Substitutions in a nanobody against a HicB family antitoxin

The target is a type II toxin-antitoxin system HicB family antitoxin from Psychrilyobacter.

Target sequence: MKNIYIYPAIFSYANDNDDNDDILVEFPNLDGVFTFGTRPKEAYYKAKNCLESYLYRMEERGKIIPEPPKKNDIKLKENQVIEMIKVNMNLVRDEIHNKAV

Starting nanobody, numbered sequentially along the chain: QVQLVESGGGLVRTGGSLRLSCAASGSTFTNAAIKWYRQAPGLQREWIATIALYSPIEYASSVEGRFTGSRENEETVYLYLNNLEPEDTAVYYCEVIFGSSWLRYWGQGTQVTVSS

In silico complex, binder last:
């Protein structure tokens, strides 16, 4: 069972023509794994939680978890940056296990 | 082209409950997020809730504890409105967001009216 996962997350900031101030955070190769924050620190934390929830669900269901894309293969648009998100699944599993008791 | 239809609005007394639904036509919600908003006459549109696949449902503080979001299937999302107050009177809208494209679609809205 893999314990440490590290995935690139793309943070997309609003441009001049967008009246939405949300920061979109999405994970390449992970379908439906995205979230929104209003500030960079909040967006990072929410992205980490989003990835944790995805990984737990995949493990629980015995699904194959896609490999992270190579950072160099990710093409960024203007107003986008990459952050590497690290998840320790031992901590995630322990937290959920304690709630089930 | 995606079309959204909100439904389930109506007239209800203070303390009552309603279930709003948001359904897509021509597509599904498989990899999308749904946001709920409301707009009362003369006020700015207010965000109420965000429903996404891999995150806890988020609520505005004005409705937390009273409203509950749910994703029933790939085609329909619900918003349960409990302990309604006259201040909850508004047109309620859903918005679907597809993450990889930032495409955003809005419904026409459904009216909720809460009487004293």
């Amino acid at each position: 069972m893999k314990n440490i996962y590290i995935y690139p997350a793309i943070f997309s900031y609003a441009n001049d023509n967008d009246d939405n101030d949300d920061i979109l955070v999405e994970f390449p190769n992970l379908d439906g794994v995205f979230t929104f924050g209003t500030r960079p620190k909040e967006a990072y934390y929410k992205a980490k939680n989003c990835l944790e929830s995805y990984l737990y669900r995949m493990e629980e269901r015995g699904k194959i978890i896609p490999e992270p894309p190579k950072k160099n293969d990710i093409k960024l648009k203007e107003n986008q940056v990459i952050e590497m998100i690290k998840v320790n699944m031992n901590l995630v599993r322990d937290e959920i296990h304690n709630k089930a008791v | 082209q995606v079309q959204l239809v909100e439904s389930g609005g109506g007239l209800v007394r203070t303390g009552g409950s309603l279930r709003l639904s948001c359904a897509a036509s021509g597509s599904t919600f498989t990899n999308a997020a749904i946001k709920w908003y409301r707009q009362a006459p003369g006020l700015q549109r207010e965000w109420i809730a965000t429903i996404a696949l891999y995150s806890p449902i988020e609520y505005a503080s004005s409705v937390e504890g009273r409203f509950t979001g749910s994703r029933e299937n790939e085609e329909t999302v619900y918003l349960y409105l409990n302990n309604l107050e006259p201040e909850d009177t508004a047109v309620y809208y859903c918005e679907v967001i597809f993450g990889s494209s930032w495409l955003r679609y809005w419904g026409q809205g459904t009216q909720v009216t809460v009487s004293s």

Every structure and every effect on binding described here is a computer prediction, not a measurement.

Round 1. In the binder's CDR2 loop, Ser55 to Asn raises predicted affinity. The serine only grazes target Phe34, Thr35 and Cys50. The asparagine hydrogen-bonds to target Thr35, Asn49 and the backbone of Lys46, and rests against Cys50. Its longer side chain ends in an amide that can both donate and accept hydrogen bonds, so it probably reaches polar groups that serine cannot. Asn55 enters the working design.

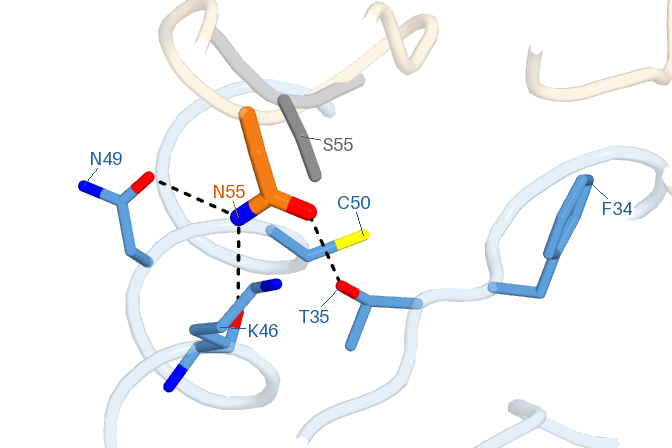
Binder Ser55 to Asn, with the old side chain in gray, the new one in orange, and target Phe34, Thr35, Lys46, Asn49 and Cys50 in blue. The close-ups each come from a single predicted structure, whose polar contacts are dashed; the text goes by what most predictions agree on, which may be fewer bonds.

Round 2. The binder takes Tyr54 to Phe and Asn55 to Arg in CDR2, with Ile97 to Leu and Ser100 to Asn in CDR3. The modelled interaction gets much weaker, and the variant cannot be placed reliably on the target. In the working design, binder Tyr54 lies against target Gly32, Val33, Cys50, Ser53, Tyr54 and Arg57, and binder Ile97 touches target Phe36. Removing the tyrosine hydroxyl or replacing the hydrogen-bonded Asn55 with a long cation could be costly, but no substitution is tested alone. None is kept.

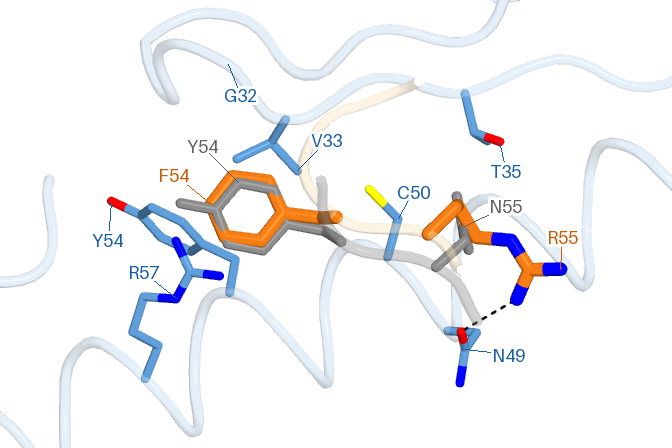
Binder Tyr54 to Phe and Asn55 to Arg, with target Gly32, Val33, Thr35, Asn49, Cys50, Tyr54 and Arg57.

Round 3. The binder substitutions are Ala32 to Ser in CDR1, Ala52 to Ile in CDR2, and Gly99 to Ile and Ser100 to Lys in CDR3. Predicted affinity rises. The old residues make little or no contact. Now Ile52 sits against target Phe34 and Phe36, Ile99 covers those rings and target Leu24, and Lys100 forms a salt bridge with target Glu26, while Ser32 stays marginal. Binder Asn31 gains a hydrogen bond to target Asp31, Asn55 bonds to the target Phe34 backbone, and Thr30 meets target Asp31. In exchange, binder Ala33 draws back from the rings and Lys35 loses its salt bridge to target Asp22. Burying the hydrophobic face of the target's strands beside a new charge pair plausibly outweighs those losses, though the credit cannot be divided. All four substitutions are carried forward.

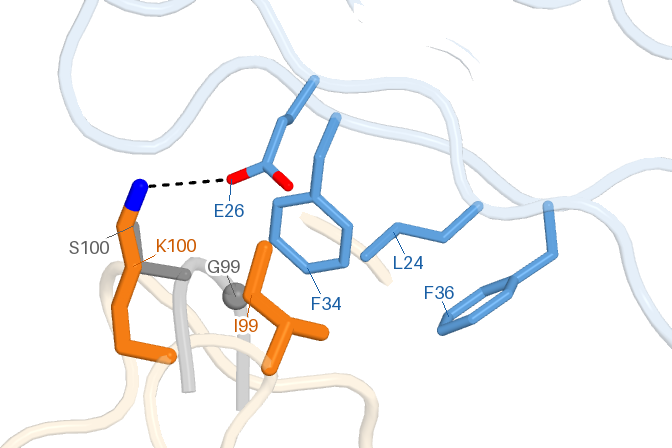
Binder Gly99 to Ile and Ser100 to Lys, with target Leu24, Glu26, Phe34 and Phe36.

Round 4. With binder Tyr54 to His in CDR2, predicted affinity falls. Tyrosine spans the target's loop residues Gly32 and Val33 and its helix residues Cys50, Ser53, Tyr54 and Arg57. Histidine keeps only target Cys50 and Tyr54, and binder Thr30 also slips off target Asp31. The smaller, more polar ring seems unable to fill the space between loop and helix, so the tyrosine stays.

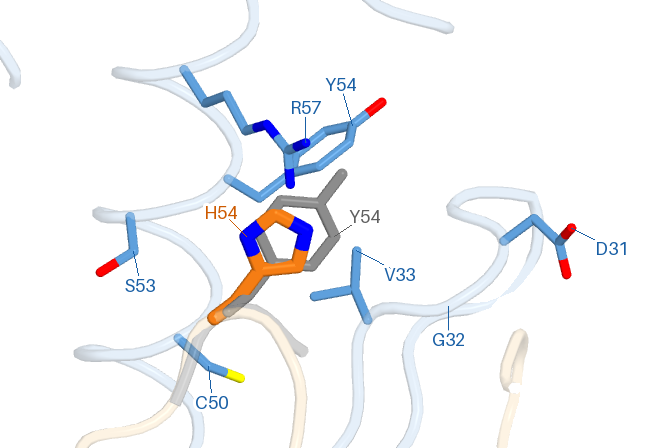
Binder Tyr54 to His among target Asp31, Gly32, Val33, Cys50, Ser53, Tyr54 and Arg57.

Round 5. Thr30 to Val, in the binder's CDR1, leaves predicted affinity about level. Both side chains lean on target Asp31. Valine has nearly the shape of threonine, with a methyl in place of the hydroxyl, which suggests that the hydroxyl adds little here. The working design keeps Thr30.

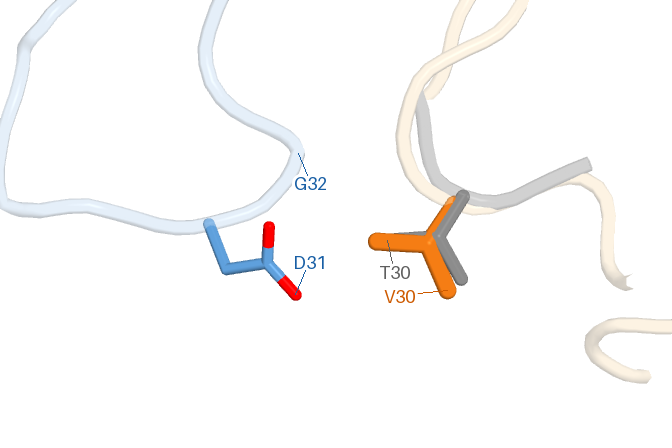
Binder Thr30 to Val beside target Asp31 and Gly32.

Round 6. Ile99 to Leu in the binder's CDR3 makes the modelled interaction much weaker. Leucine still touches target Leu24 and Phe34 but gives up Phe36, and the neighbouring binder Lys100 loses its salt bridge to target Glu26. The two side chains are equal in size, but isoleucine branches closer to the backbone. That shape may both fit the rings and hold the loop where the lysine can reach its partner. Ile99 is retained.

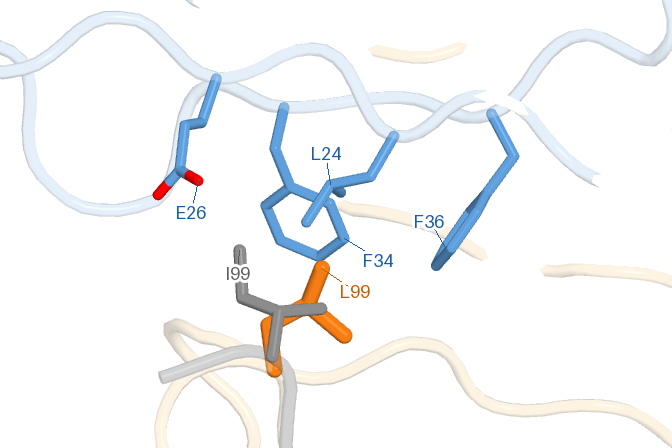
Binder Ile99 to Leu, with target Leu24, Glu26, Phe34 and Phe36.

Round 7. Across the binder's loops, Thr30 to Gln, Tyr54 to Asn, Lys100 to Arg and Trp102 to Val are made together. Predicted affinity falls sharply, and no dependable model of the complex emerges. The variant removes the tyrosine that spans the target's loop and helix, and the CDR3 tryptophan that covers target Leu24 and Phe36. It also alters the partners of target Asp31 and Glu26. Lost aromatic surface is a likely cause, in line with round 4, but the effects cannot be separated. The set is dropped.

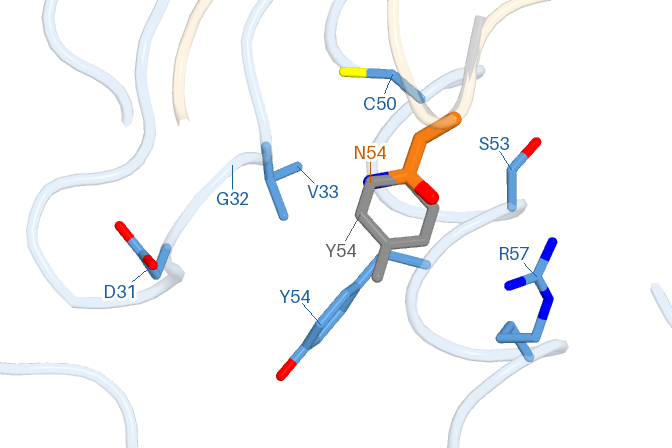
Binder Tyr54 to Asn, laid onto the earlier design's pose, with target Asp31, Gly32, Val33, Cys50, Ser53, Tyr54 and Arg57.

Round 8. The substitution is Ile52 to Leu in the binder's CDR2. The modelled interaction weakens greatly. Leucine stays against target Phe34 and Phe36 and adds Thr35, but binder Asn55 loses its hydrogen bond to the target Phe34 backbone, and binder Thr30 leaves target Asp31. Moving the branch point may shift how the binder sits on the strand, at a cost the added contact does not repay. Ile52 remains.

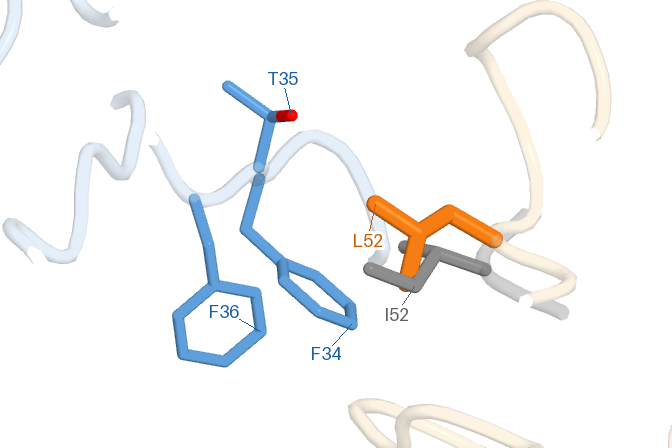
Binder Ile52 to Leu next to target Phe34, Thr35 and Phe36.

Round 9. The binder receives Thr30 to Ser, Asn55 to Ser, Ile99 to Ala and Lys100 to Ser. Predicted affinity falls steeply. Ser30 has no stable contact, Ser55 lacks the hydrogen bonds to target Phe34 and Thr35, Ala99 reaches only target Phe34, and Ser100 merely brushes target Glu26. Binder Ala33 returns to the target's phenylalanines and binder Lys35 pairs with target Asp22 again. These contacts of the starting design apparently cannot make up for the packing and polar bonds that the shorter side chains surrender. The working design is unchanged.

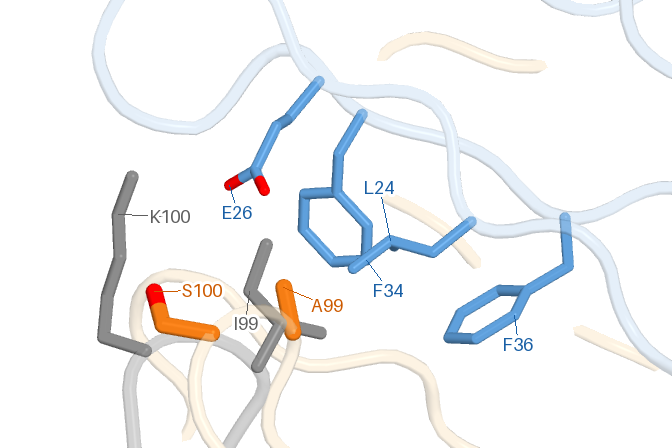
Binder Ile99 to Ala and Lys100 to Ser, with target Leu24, Glu26, Phe34 and Phe36.

Round 10. After binder Ile99 to Met in CDR3, the modelled interaction gets weaker. Methionine holds on to target Phe34 but loses Leu24 and Phe36, suggesting that a flexible, unbranched chain covers this patch less well. The penalty is smaller than for leucine despite the sparser packing, perhaps because the salt bridge from binder Lys100 to target Glu26 survives. Isoleucine stays.

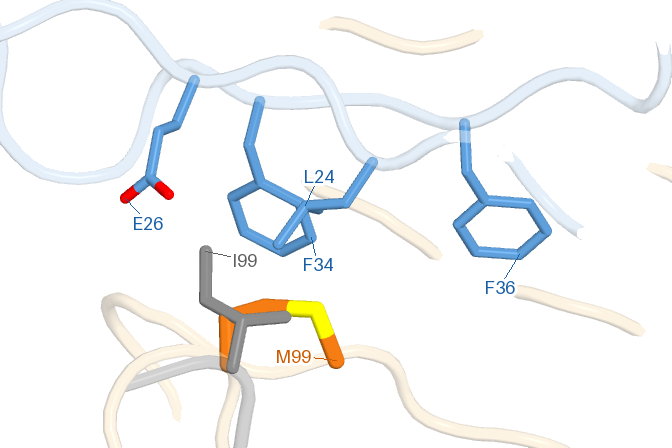
Binder Ile99 to Met, with target Leu24, Glu26, Phe34 and Phe36.

Round 11. Glu58 to Trp in the binder's CDR2 lowers predicted affinity. Glutamate forms a salt bridge with Lys46 on the target helix, whereas tryptophan only lies against that lysine. Elsewhere, binder Ala33 gains contact with target Phe34 and binder Thr30 loses target Asp31. An opposite charge appears to suit the lysine better than a large neutral ring does, and Glu58 is kept.

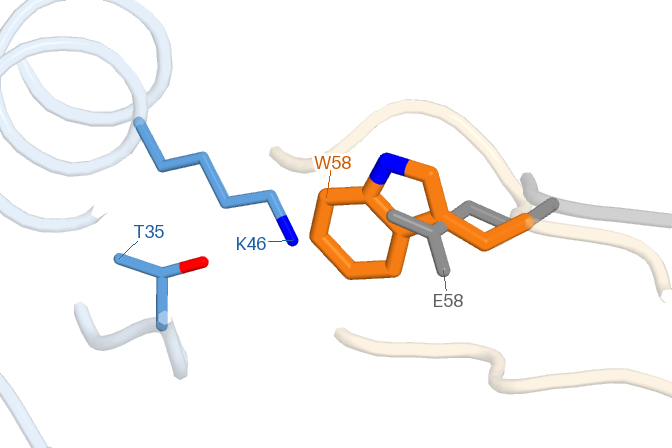
Binder Glu58 to Trp near target Thr35 and Lys46.

Round 12. Next comes binder Ile52 to Trp in CDR2, and the modelled interaction gets far weaker. Tryptophan touches target Thr35 as well as Phe34 and Phe36. Binder Leu53 and Tyr54 gain backbone hydrogen bonds to target Arg57 and Ser53, respectively, and binder Asn55 meets target Cys50, while binder Thr30 loses target Asp31. These contacts do not explain so large a drop, although the bulky ring may strain the fit. The substitution is discarded.

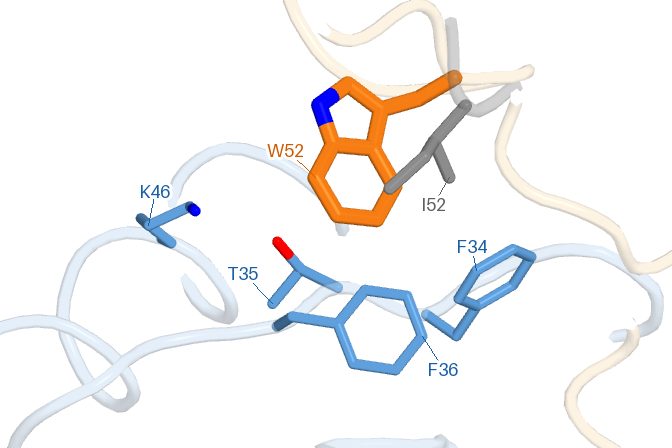
Binder Ile52 to Trp, with target Phe34, Thr35, Phe36 and Lys46.

Round 13. Ser32 to Arg, Ile52 to Leu, Leu53 to Tyr and Ile99 to Leu are combined in the binder. Predicted affinity falls a long way. Arg32 and Tyr53 hardly reach the target, like the residues they replace. As before, Leu99 misses target Phe36, and Leu52 comes with the loss of the Asn55 bond to the target backbone and of the Thr30 contact. Gains elsewhere, including the salt bridge from binder Lys35 to target Asp22, do not compensate. Each new leucine is very costly alone, so they could well account for the result. Nothing is carried forward.

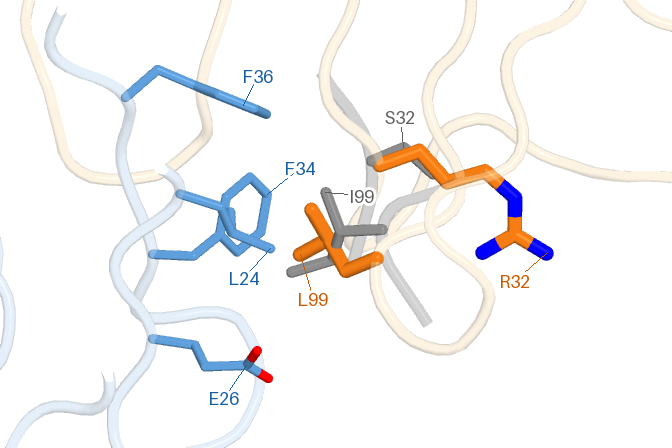
Binder Ile99 to Leu and Ser32 to Arg, with target Leu24, Glu26, Phe34 and Phe36.

Round 14. The binder takes Ser32 to Tyr in CDR1, with Leu53 to Val, Asn55 to Ile and Glu58 to Gly in CDR2. The modelled interaction becomes much weaker, with no trustworthy placement on the target. An isoleucine side chain cannot make the asparagine's hydrogen bonds to target Phe34 and Thr35, and glycine cannot pair with target Lys46. Those losses seem the likeliest cause, since binder positions 32 and 53 make only glancing contact beforehand, but this is uncertain. The working design stands.

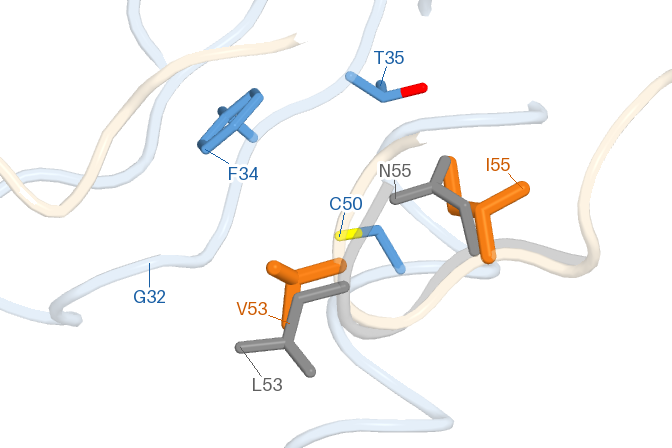
Binder Asn55 to Ile and Leu53 to Val, with target Gly32, Phe34, Thr35 and Cys50.

Round 15. Binder Ser32 to Arg in CDR1 is now made alone, and predicted affinity falls. Either residue just skims target Phe34, so the contacts offer no explanation. A long, charged side chain without a partner may be unwelcome beside a hydrophobic patch. Ser32 stays.

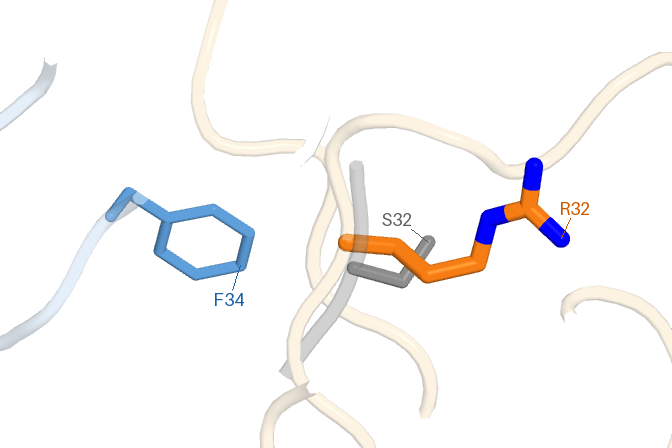
Binder Ser32 to Arg beside target Phe34.

Round 16. With Ala33 to Met in the binder's CDR1, the modelled interaction gets stronger. Alanine has only a faint touch on target Phe34 and Phe36, whereas methionine extends far enough to settle against Phe36. Some packing is lost, between binder Thr30 and target Asp31, binder Tyr54 and target Gly32, and binder Trp102 and target Leu24. Better burial of the phenylalanine ring is presumably worth more. Met33 joins the working design.

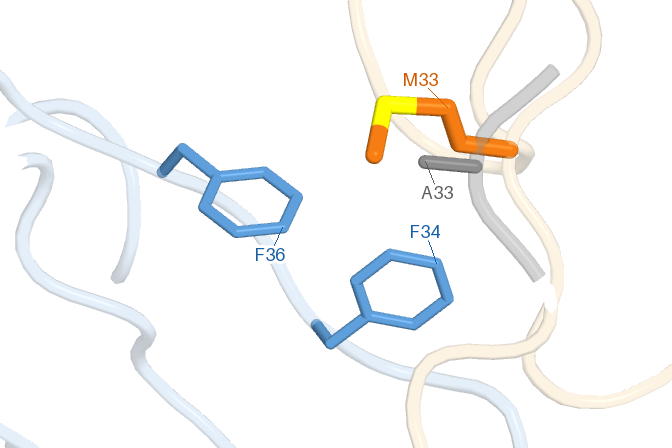
Binder Ala33 to Met, with target Phe34 and Phe36.

Round 17. Binder Thr30 to Val is tried again, now alongside Met33. Predicted affinity is essentially unchanged. Valine rests on target Asp31, which threonine now scarcely reaches, and binder Tyr54 regains target Gly32, but binder Arg104 loses a salt bridge to target Asp19. These changes may cancel, or each may matter little. Thr30 is kept.

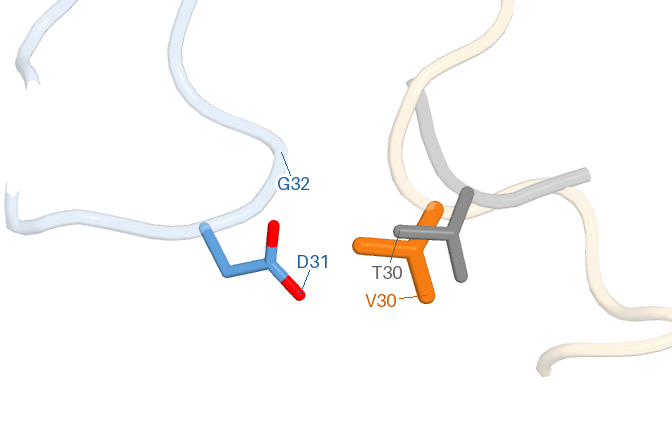
Binder Thr30 to Val, with target Asp31 and Gly32.

The best design overall is the working design from round 16, carrying Ala32 to Ser, Ala33 to Met, Ala52 to Ile, Ser55 to Asn, Gly99 to Ile and Ser100 to Lys. Its predicted affinity is far above that of the starting nanobody, and its interface is modelled with confidence.

Final sequence: QVQLVESGGGLVRTGGSLRLSCAASGSTFTNSMIKWYRQAPGLQREWIATIILYNPIEYASSVEGRFTGSRENEETVYLYLNNLEPEDTAVYYCEVIFIKSWLRYWGQGTQVTVSS

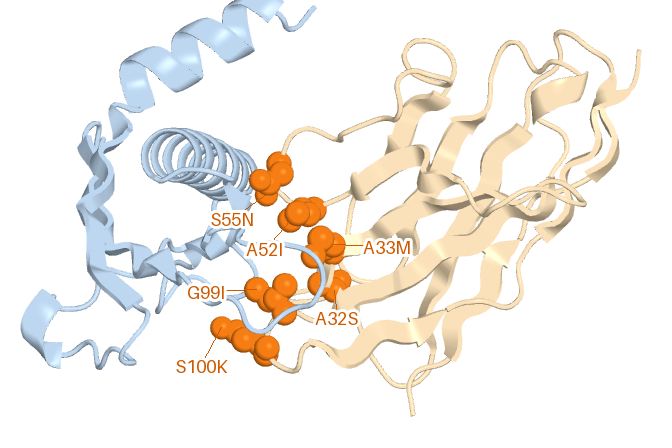
The whole final complex, with the target in pale blue, the binder in pale orange and the side chains that differ from the start as orange spheres.

The predictions favor a binder that covers target Leu24, Phe34 and Phe36 with closely fitting hydrophobic side chains: isoleucine at 52 and 99, methionine at 33 and tryptophan at 102. Next to this patch, they favor a tyrosine at binder position 54 to span the target's loop and helix, and an asparagine at 55 to hydrogen-bond with target Thr35 and the Phe34 backbone. Opposite charges complete the interface, with binder Glu58 facing target Lys46 and, on less direct evidence, binder Lys100 and Arg104 facing target Glu26 and Asp19. Binder Asn31 adds hydrogen bonds to the target loop at Asp31 and Gly32, while position 30 accepts threonine or valine about equally.

The binder substitutions to avoid, by these predictions, are leucine or tryptophan at 52, leucine or methionine at 99, histidine at 54, arginine at 32 and tryptophan in place of the negative charge at 58. Against the target's phenylalanines, shape appears to matter as well as hydrophobicity, since even exchanging isoleucine for leucine sharply lowers predicted affinity.